A phenylalanine on a strand of the target, a META domain-containing protein from Ponticoccus, lay amid several aromatic side chains of the starting nanobody. Beside it ran a target loop offering both side chains and backbone to the binder. No binding was measured here: every structure and outcome was computed.

Target sequence: MRYLVLVAGLAVAGCGAQPETIPGLWQIETLDGEAFAARATVDLSEPGRISGKAPCNGYFGSREGTLPALDLGPIASTQMACPDLSDEGRFFERLEAMTSAVEEGGKLVLSDGAGGGMVFVPAPAE

Starting nanobody sequence: QVQLVESGGGLVQAGDSLRLSCAASGLTARIDFVGWFRQAPGREREFVASIDMKNGYTYGTDSVKGRFAISRDNAKNTMYLQMNSLKPEDTAVYYCAAFDGPGKGALYDYWGQGTQVTVSS

Structure prediction before any mutation:
Amino acid sequence: MRYLVLVAGLAVAGCGAQPETIPGLWQIETLDGEAFAARATVDLSEPGRISGKAPCNGYFGSREGTLPALDLGPIASTQMACPDLSDEGRFFERLEAMTSAVEEGGKLVLSDGAGGGMVFVPAPAE
Amino acid sequence: QVQLVESGGGLVQAGDSLRLSCAASGLTARIDFVGWFRQAPGREREFVASIDMKNGYTYGTDSVKGRFAISRDNAKNTMYLQMNSLKPEDTAVYYCAAFDGPGKGALYDYWGQGTQVTVSS
Repeated sequence: MRYLVLVAGLAVAGCGAQPETIPGLWQIETLDGEAFAARATVDLSEPGRISGKAPCNGYFGSREGTLPALDLGPIASTQMACPDLSDEGRFFERLEAMTSAVEEGGKLVLSDGAGGGMVFVPAPAE
Repeated sequence: QVQLVESGGGLVQAGDSLRLSCAASGLTARIDFVGWFRQAPGREREFVASIDMKNGYTYGTDSVKGRFAISRDNAKNTMYLQMNSLKPEDTAVYYCAAFDGPGKGALYDYWGQGTQVTVSS
């Protein structure tokens, strides 16, 4: 009898702490279900921050909320010359639309809540 | 209108420290980041460091990480770049810049005139 009450409490206690970060550096694999040809990364390992490398430029910005909720502020780039800005523009446009970030099955999955998303795999060490 | 004026550049020896200042006027609540870029002769302009005007978080490029620190004077519209352990590779014109995120994408909108930093060996 007493431990049956504890079993009900165990189900509630499983939600003790929400992560503020997702560790590691993540390289894009797919964007909206299609392979993304250019290299790009995302780093969520610091609270309140997002950073990485877009196809040409480094980038950084702020984020609010508690994961998995993703509330991105404005994103700034390092403003270097780039021969193919179309991939970089699409990367930023889709990244800014994401509202959720979860680590799932060894991948980082960002979602826009409308069936679109970005899937990242662990970036190679360098 | 936003105006940015850099100061504090000069000629120093390798290993020395130098503090750059960026005096800003006309900043609005829409300015998201203020930062520093640099350009050496014959090279492309490169990002150095930036501060988020909303939450005070700082960002810095790897080559200056641990040596340069950006800060803001809360009482004034002045941003600083403290440069320690200077190397000849740090020789460049240093520009202050401000980013107005809404409607501009990922590019910095306002730029100062620049201040020269020269580090001799």

That phenylalanine was target Phe60, with each chain numbered sequentially rather than by an antibody scheme. Each mutant was built on, and compared with, the best design so far, called the parent sequence.

## Mutant 1: position 59

Binding was examined for p.Tyr59Gly in CDR2, and the prediction was a large loss relative to the parent sequence. The tyrosine had rested against target Phe60 and hydrogen-bonded to the backbone of target Gly61. Glycine has neither ring nor hydroxyl, which probably explained why no reliable binding arrangement emerged.

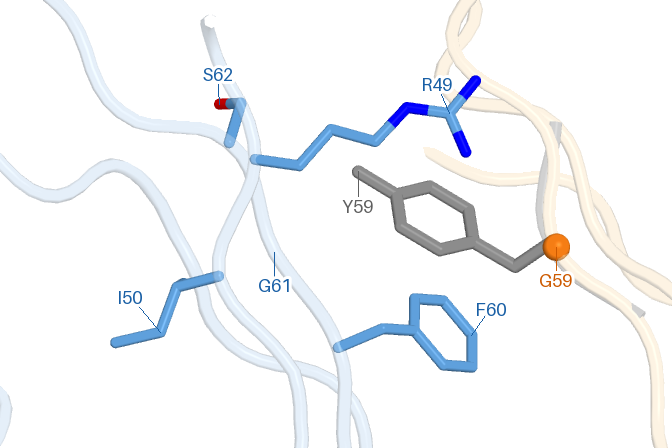
The p.Tyr59Gly mutation overlaid on the parent pose, old side chain gray and new residue orange, with target Arg49, Phe60 and Gly61 in blue. Dashes in these pictures mark polar contacts in a single prediction; the discussion ignores those that don't recur across predictions.

## Mutant 2: positions 101 and 108

Together, p.Gly101Lys and p.Tyr108Phe in CDR3 left the predicted hold on the target looser. Gly101 had grazed target Pro74, and Tyr108 had leaned on target Ala76. The mutant could not be placed confidently, and the added bulk and charge could not be separated from the lost hydroxyl.

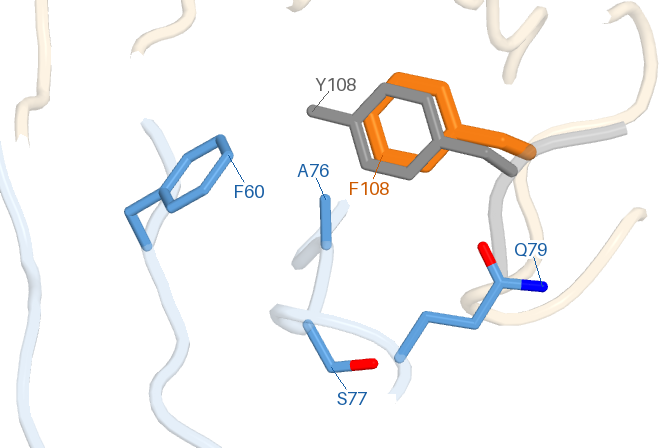
The p.Tyr108Phe mutation overlaid on the parent pose near target Ala76 and Gln79.

## Mutant 3: position 52

The p.Asp52Phe mutation in CDR2 reduced predicted affinity. Aspartate had only just reached target Ser62. A bulky, nonpolar ring may have been a poor neighbour for that small polar residue, although the mutant's placement was too uncertain to confirm it.

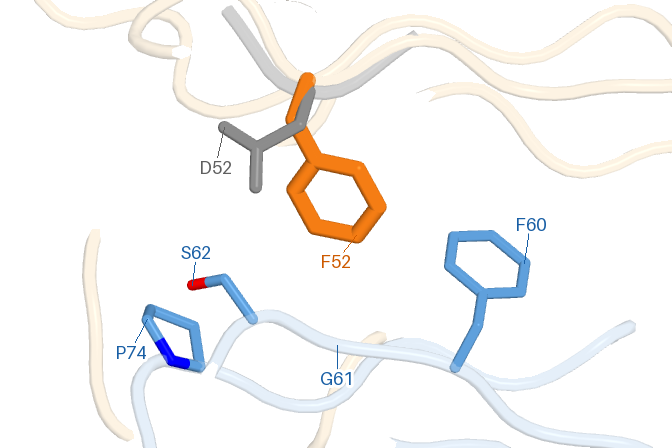
The p.Asp52Phe mutation overlaid on the parent pose near target Ser62 and Pro74.

## Mutant 4: position 58

With p.Thr58Trp in CDR2, the target was predicted to be engaged far worse than by the parent sequence. Thr58 had hydrogen-bonded to target Arg49 through its backbone, which tryptophan could in principle also do. No dependable pose emerged; perhaps the large indole disturbed that backbone's position.

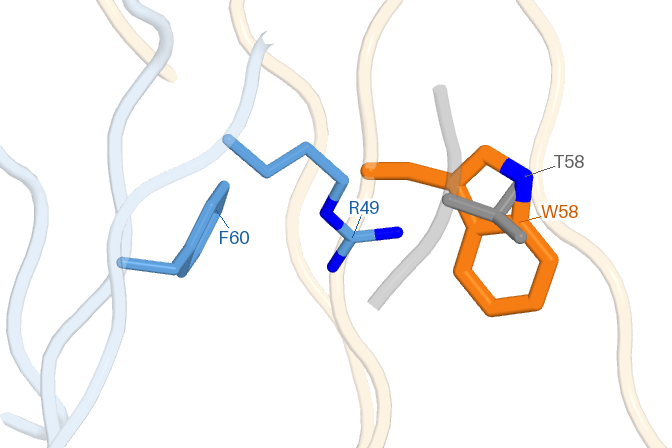
The p.Thr58Trp mutation with target Arg49 and Phe60.

## Mutant 5: positions 59 and 99

For p.Tyr59Gly with p.Phe99Asp, computed binding showed a large loss. The binder again gave up the tyrosine that met target Phe60 and Gly61, while CDR3 took on a charge where Phe99 had brushed target Pro74 and Ile75. No convincing complex formed, and the tyrosine's removal, already costly alone, could have sufficed.

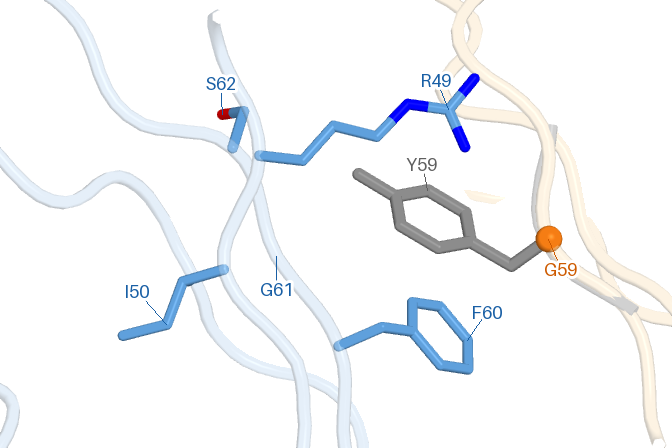
The p.Tyr59Gly mutation overlaid on the parent pose near target Phe60 and Gly61.

## Mutant 6: positions 33 and 108

Combining p.Phe33Met and p.Tyr108Phe left the modelled grip far looser. Phe33 in CDR1 had spanned target Phe60, Pro74 and Ala76, the last also touched by binder Tyr108. Flexible methionine may have replaced the flat ring poorly, but the pose was uncertain and neither mutation was isolated.

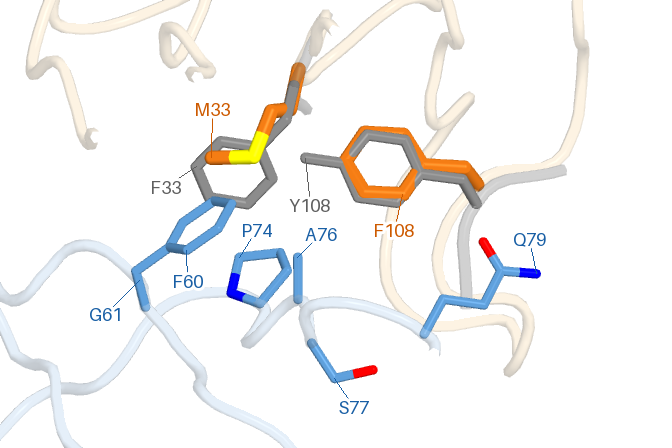
The p.Phe33Met and p.Tyr108Phe mutations overlaid on the parent pose near target Phe60, Pro74 and Ala76.

## Mutant 7: positions 50 and 54

The CDR2 mutations p.Ser50Val and p.Lys54Glu sharply reduced predicted affinity. Ser50 had sat against target Phe60, whereas Lys54 had no lasting contact. Branched valine might have crowded the ring, but without a trustworthy pose the charge reversal remained a possible cause too.

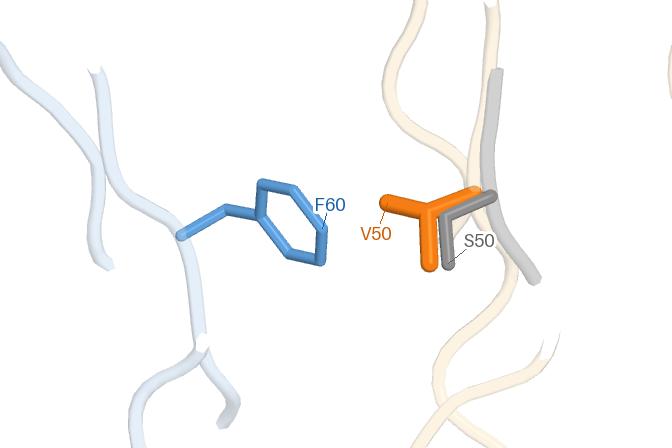
The p.Ser50Val mutation overlaid on the parent pose beside target Phe60.

## Mutant 8: position 106

With p.Ala106Leu in CDR3, the target was engaged about as well as before in the prediction. Leucine reached target Glu88 and kept Phe92, but gave up alanine's packing against target Ala76 and Ser77. One hydrogen bond to Ser77 remained, while the backbone-to-backbone bond passed to binder Gly105. These exchanges apparently cancelled, and the mutation was not kept.

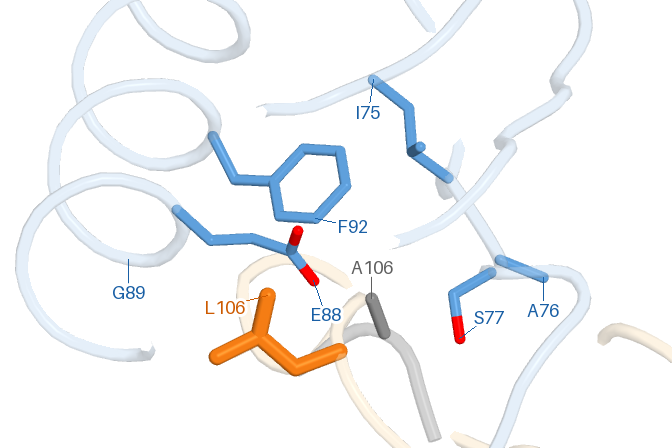
The p.Ala106Leu mutation with target Ser77, Glu88 and Phe92.

## Mutant 9: positions 52 and 99

Binding was assessed for p.Asp52Gly with p.Phe99Pro, and the computed result was a large loss. Asp52 had only skimmed target Ser62, as Phe99 had target Pro74 and Ile75, so lost contacts explained little. Glycine frees a backbone and proline restricts it, so altered loop shapes may have prevented a settled pose.

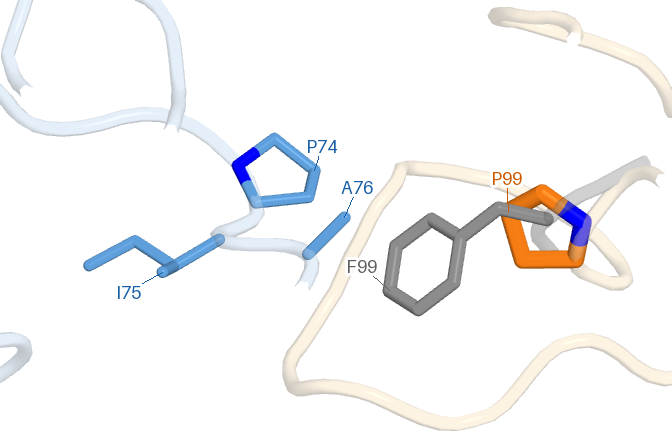
The p.Phe99Pro mutation overlaid on the parent pose near target Pro74, Ile75 and Ala76.

## Mutant 10: position 107

In CDR3, p.Leu107Val left the predicted hold about as it was. Leucine had lain against target Gln79, which the shorter valine scarcely reached. That contact therefore seemed to contribute little, and the parent sequence remained the starting design.

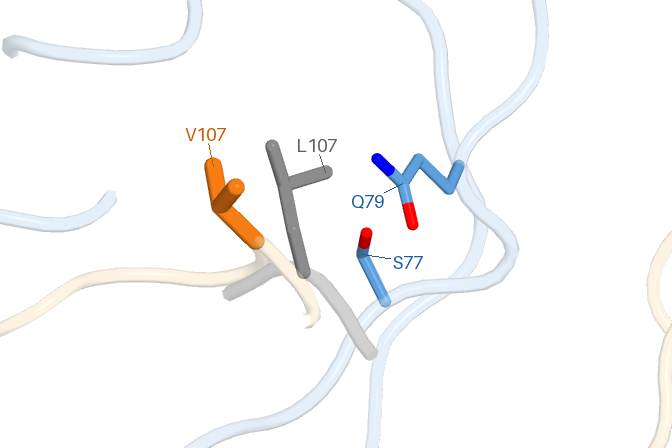
The p.Leu107Val mutation with target Ser77 and Gln79.

## Mutant 11: position 52

The p.Asp52Glu mutation greatly enhanced predicted affinity. Where aspartate had hardly met target Ser62, glutamate hydrogen-bonded to it. Neighbours joined in: binder Asn55 also bonded to Ser62, binder Tyr57 settled against it, and binder Tyr59 gained packing with target Gly61. One extra methylene apparently gave the carboxylate the reach it needed, offering a polar partnership that phenylalanine could not. This mutant became the parent sequence.

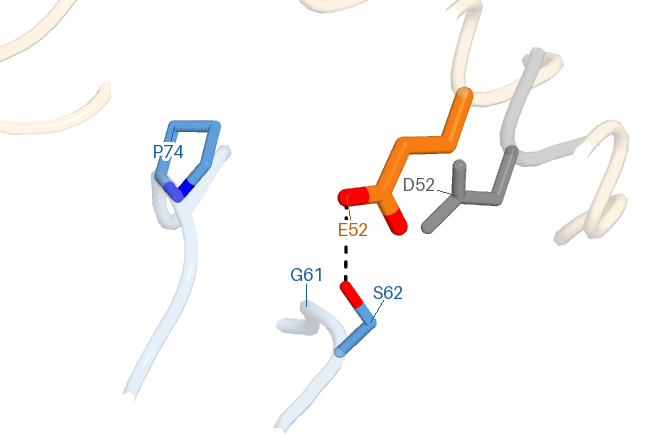
The p.Asp52Glu mutation with target Gly61, Ser62 and Pro74.

## Mutant 12: position 33

With p.Phe33Leu in place, modelled engagement was far worse than for the new parent sequence. The CDR1 ring had contacted target Phe60, Pro74, Ile75 and Ala76, and leucine yielded no reliable pose. Consistent with the earlier methionine mutant, hydrophobicity alone seemed insufficient without a broad aromatic face.

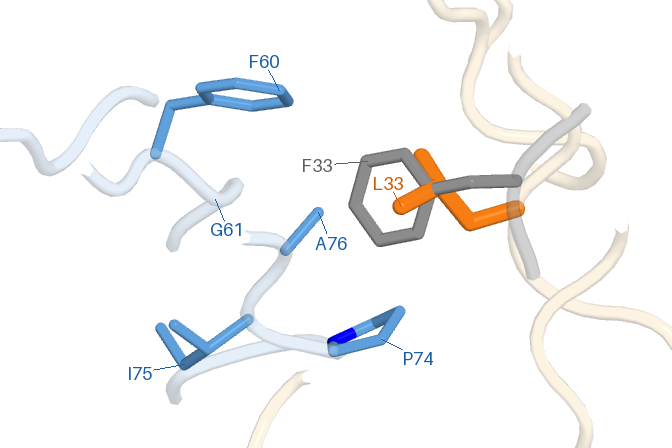
The p.Phe33Leu mutation with target Phe60, Pro74, Ile75 and Ala76.

## Mutant 13: positions 29 and 57

For p.Ala29Ser with p.Tyr57Leu, computed binding showed a gain over the parent sequence. Position 29 in CDR1 made no steady contact before or after. In CDR2, tyrosine's packing against target Arg49 and Ser62 gave way to leucine's light touch on those residues and target Gly48. The contacts did not explain the gain, and both mutations were carried forward.

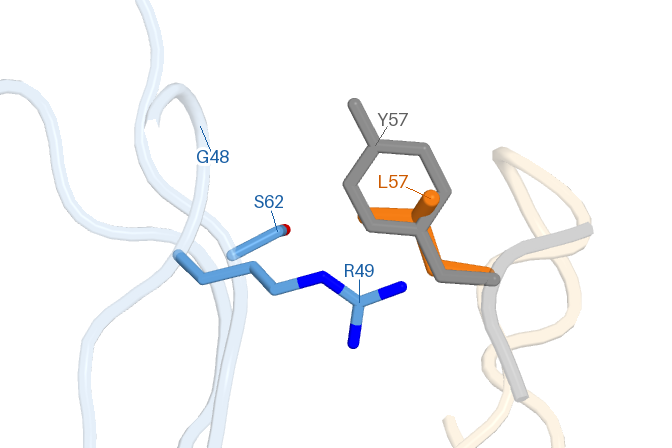
The p.Tyr57Leu mutation with target Gly48, Arg49 and Ser62.

## Mutant 14: positions 32 and 108

The pair p.Asp32Thr and p.Tyr108Phe loosened the predicted hold. Threonine in CDR1 preserved aspartate's contact with target Pro74. Tyr108 no longer touched the target steadily in this parent, whereas Phe108 met target Ala76 and Gln79, and binder Leu107 regained Gln79. The added packing did not account for the loss; the missing charge or tyrosine hydroxyl may have mattered more.

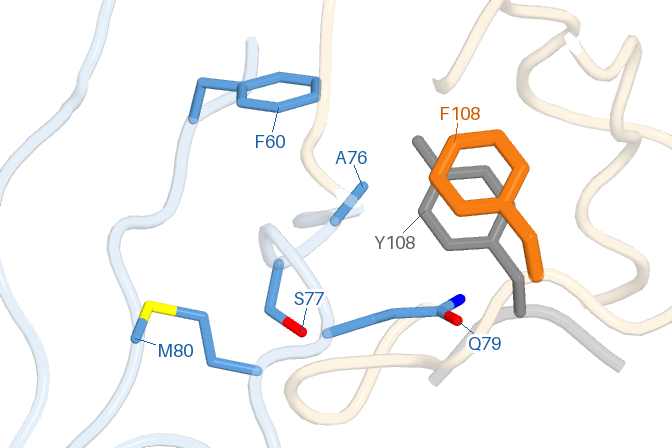
The p.Tyr108Phe mutation with target Ala76 and Gln79.

## Mutant 15: positions 58 and 105

The mutations p.Thr58Asp and p.Gly105Phe reduced predicted affinity. Asp58 kept the backbone hydrogen bond to target Arg49 and added a salt bridge with it. In CDR3, Phe105 reached target Gly89 and Phe92, where glycine had made no stable contact. Both additions looked favorable, so a hidden cost, perhaps desolvating the charges or losing glycine's flexibility, could only be inferred.

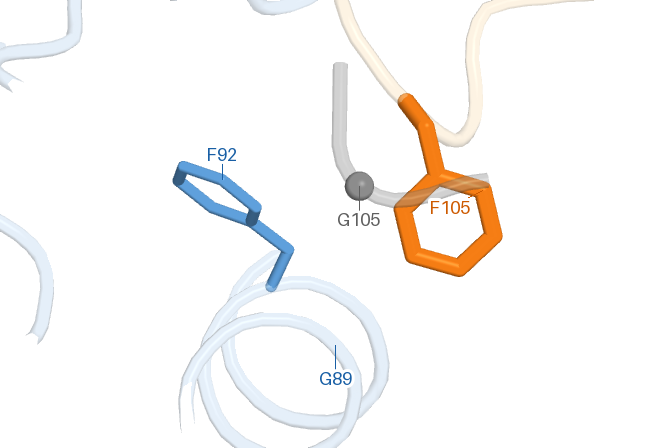
The p.Gly105Phe mutation with target Gly89 and Phe92.

## Mutant 16: positions 102 and 105

With p.Pro102Ile and p.Gly105Tyr in CDR3, the target was predicted to be engaged better. Pro102 had lacked a steady partner, but Ile102 formed a backbone-to-backbone hydrogen bond with target Ile75 and nestled against target Ile75, Ser77 and Phe92. Isoleucine offers the backbone NH that proline lacks, plus a branched side chain suited to this largely nonpolar patch. Position 105 made no persistent contact either way, making Ile102 the likelier contributor, though it was not tested alone. Both mutations entered the parent sequence.

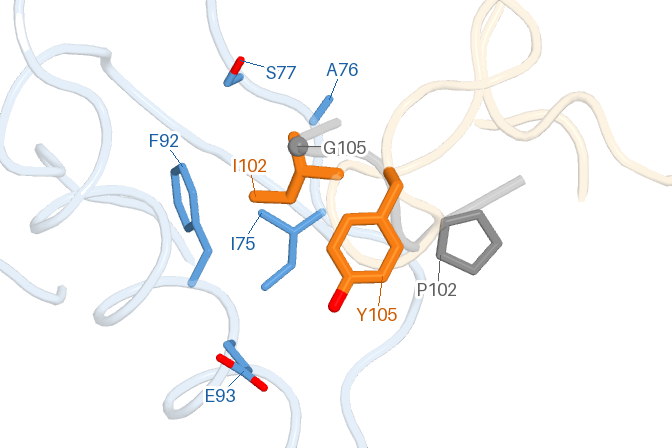
The p.Pro102Ile and p.Gly105Tyr mutations, with the old binder overlaid on the new pose, near target Ile75, Ser77 and Phe92.

## Mutant 17: positions 57 and 108

Binding was examined for p.Leu57Tyr with p.Tyr108Phe, and the prediction was a loss. The restored tyrosine pressed on target Arg49 and Ser62, which leucine had only grazed, and Phe108 picked up target Ala76. The binder also shifted: its Phe33 and Ser50 gained target Phe60, and its Phe99 gained target Ile75. In exchange, binder Phe33 lost target Ile75, binder Glu52 lost target Pro74, and binder Tyr59 lost a hydrogen bond to the backbone of target Ser62. The trade seemed unfavorable, and neither mutation was kept.

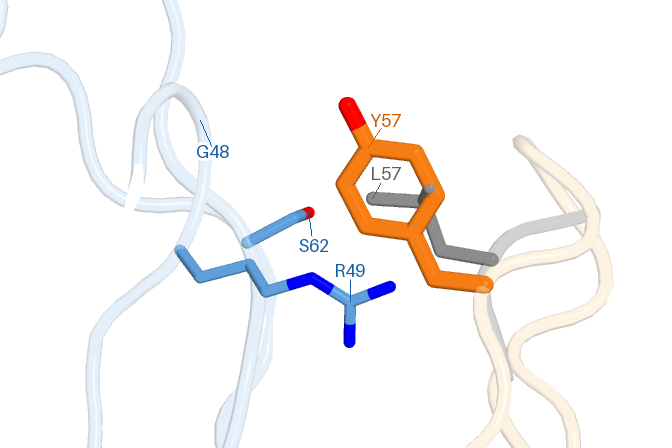
The p.Leu57Tyr mutation with target Gly48, Arg49 and Ser62.

## What the predictions favored

The best design was mutant 16, carrying p.Ala29Ser, p.Asp52Glu, p.Tyr57Leu, p.Pro102Ile and p.Gly105Tyr. It was predicted to bind far better than the start, with a confidently modelled interface.

Final sequence: QVQLVESGGGLVQAGDSLRLSCAASGLTSRIDFVGWFRQAPGREREFVASIEMKNGLTYGTDSVKGRFAISRDNAKNTMYLQMNSLKPEDTAVYYCAAFDGIGKYALYDYWGQGTQVTVSS

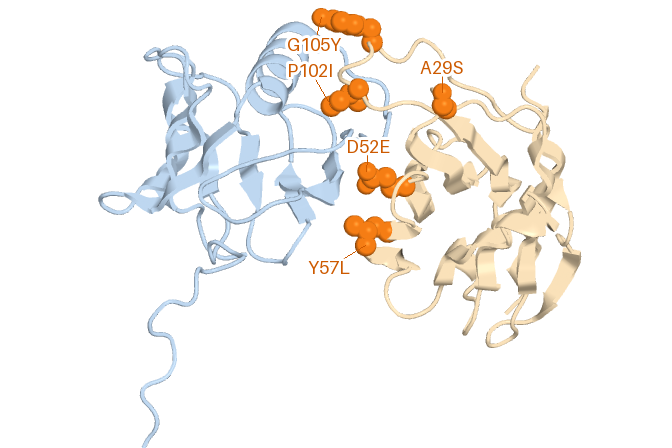
The whole final complex, target pale blue and binder pale orange, with side chains that differ from the start as orange spheres.

The predictions favored an aromatic core on the binder: Tyr59 and framework Phe47 against target Phe60, Phe33 across target Pro74 to Ala76, and framework Phe37 on target Gln79. Around it, they favored hydrogen bonds with adequate reach, from binder Glu52 and Asn55 to target Ser62, from binder Tyr59 to the target backbone, and from the backbone of binder Thr58 to target Arg49. In CDR3, the preferred design placed a hydrophobic residue with an available backbone at position 102, beside target Ile75 and Phe92.

The changes to avoid, by these predictions, were removing the ring at binder position 33 or 59 and placing a bulky aromatic at 52 or 58. Every mutant containing p.Tyr108Phe also fared worse, although it was never tried alone. Extra contacts, even a salt bridge, did not guarantee better predicted binding.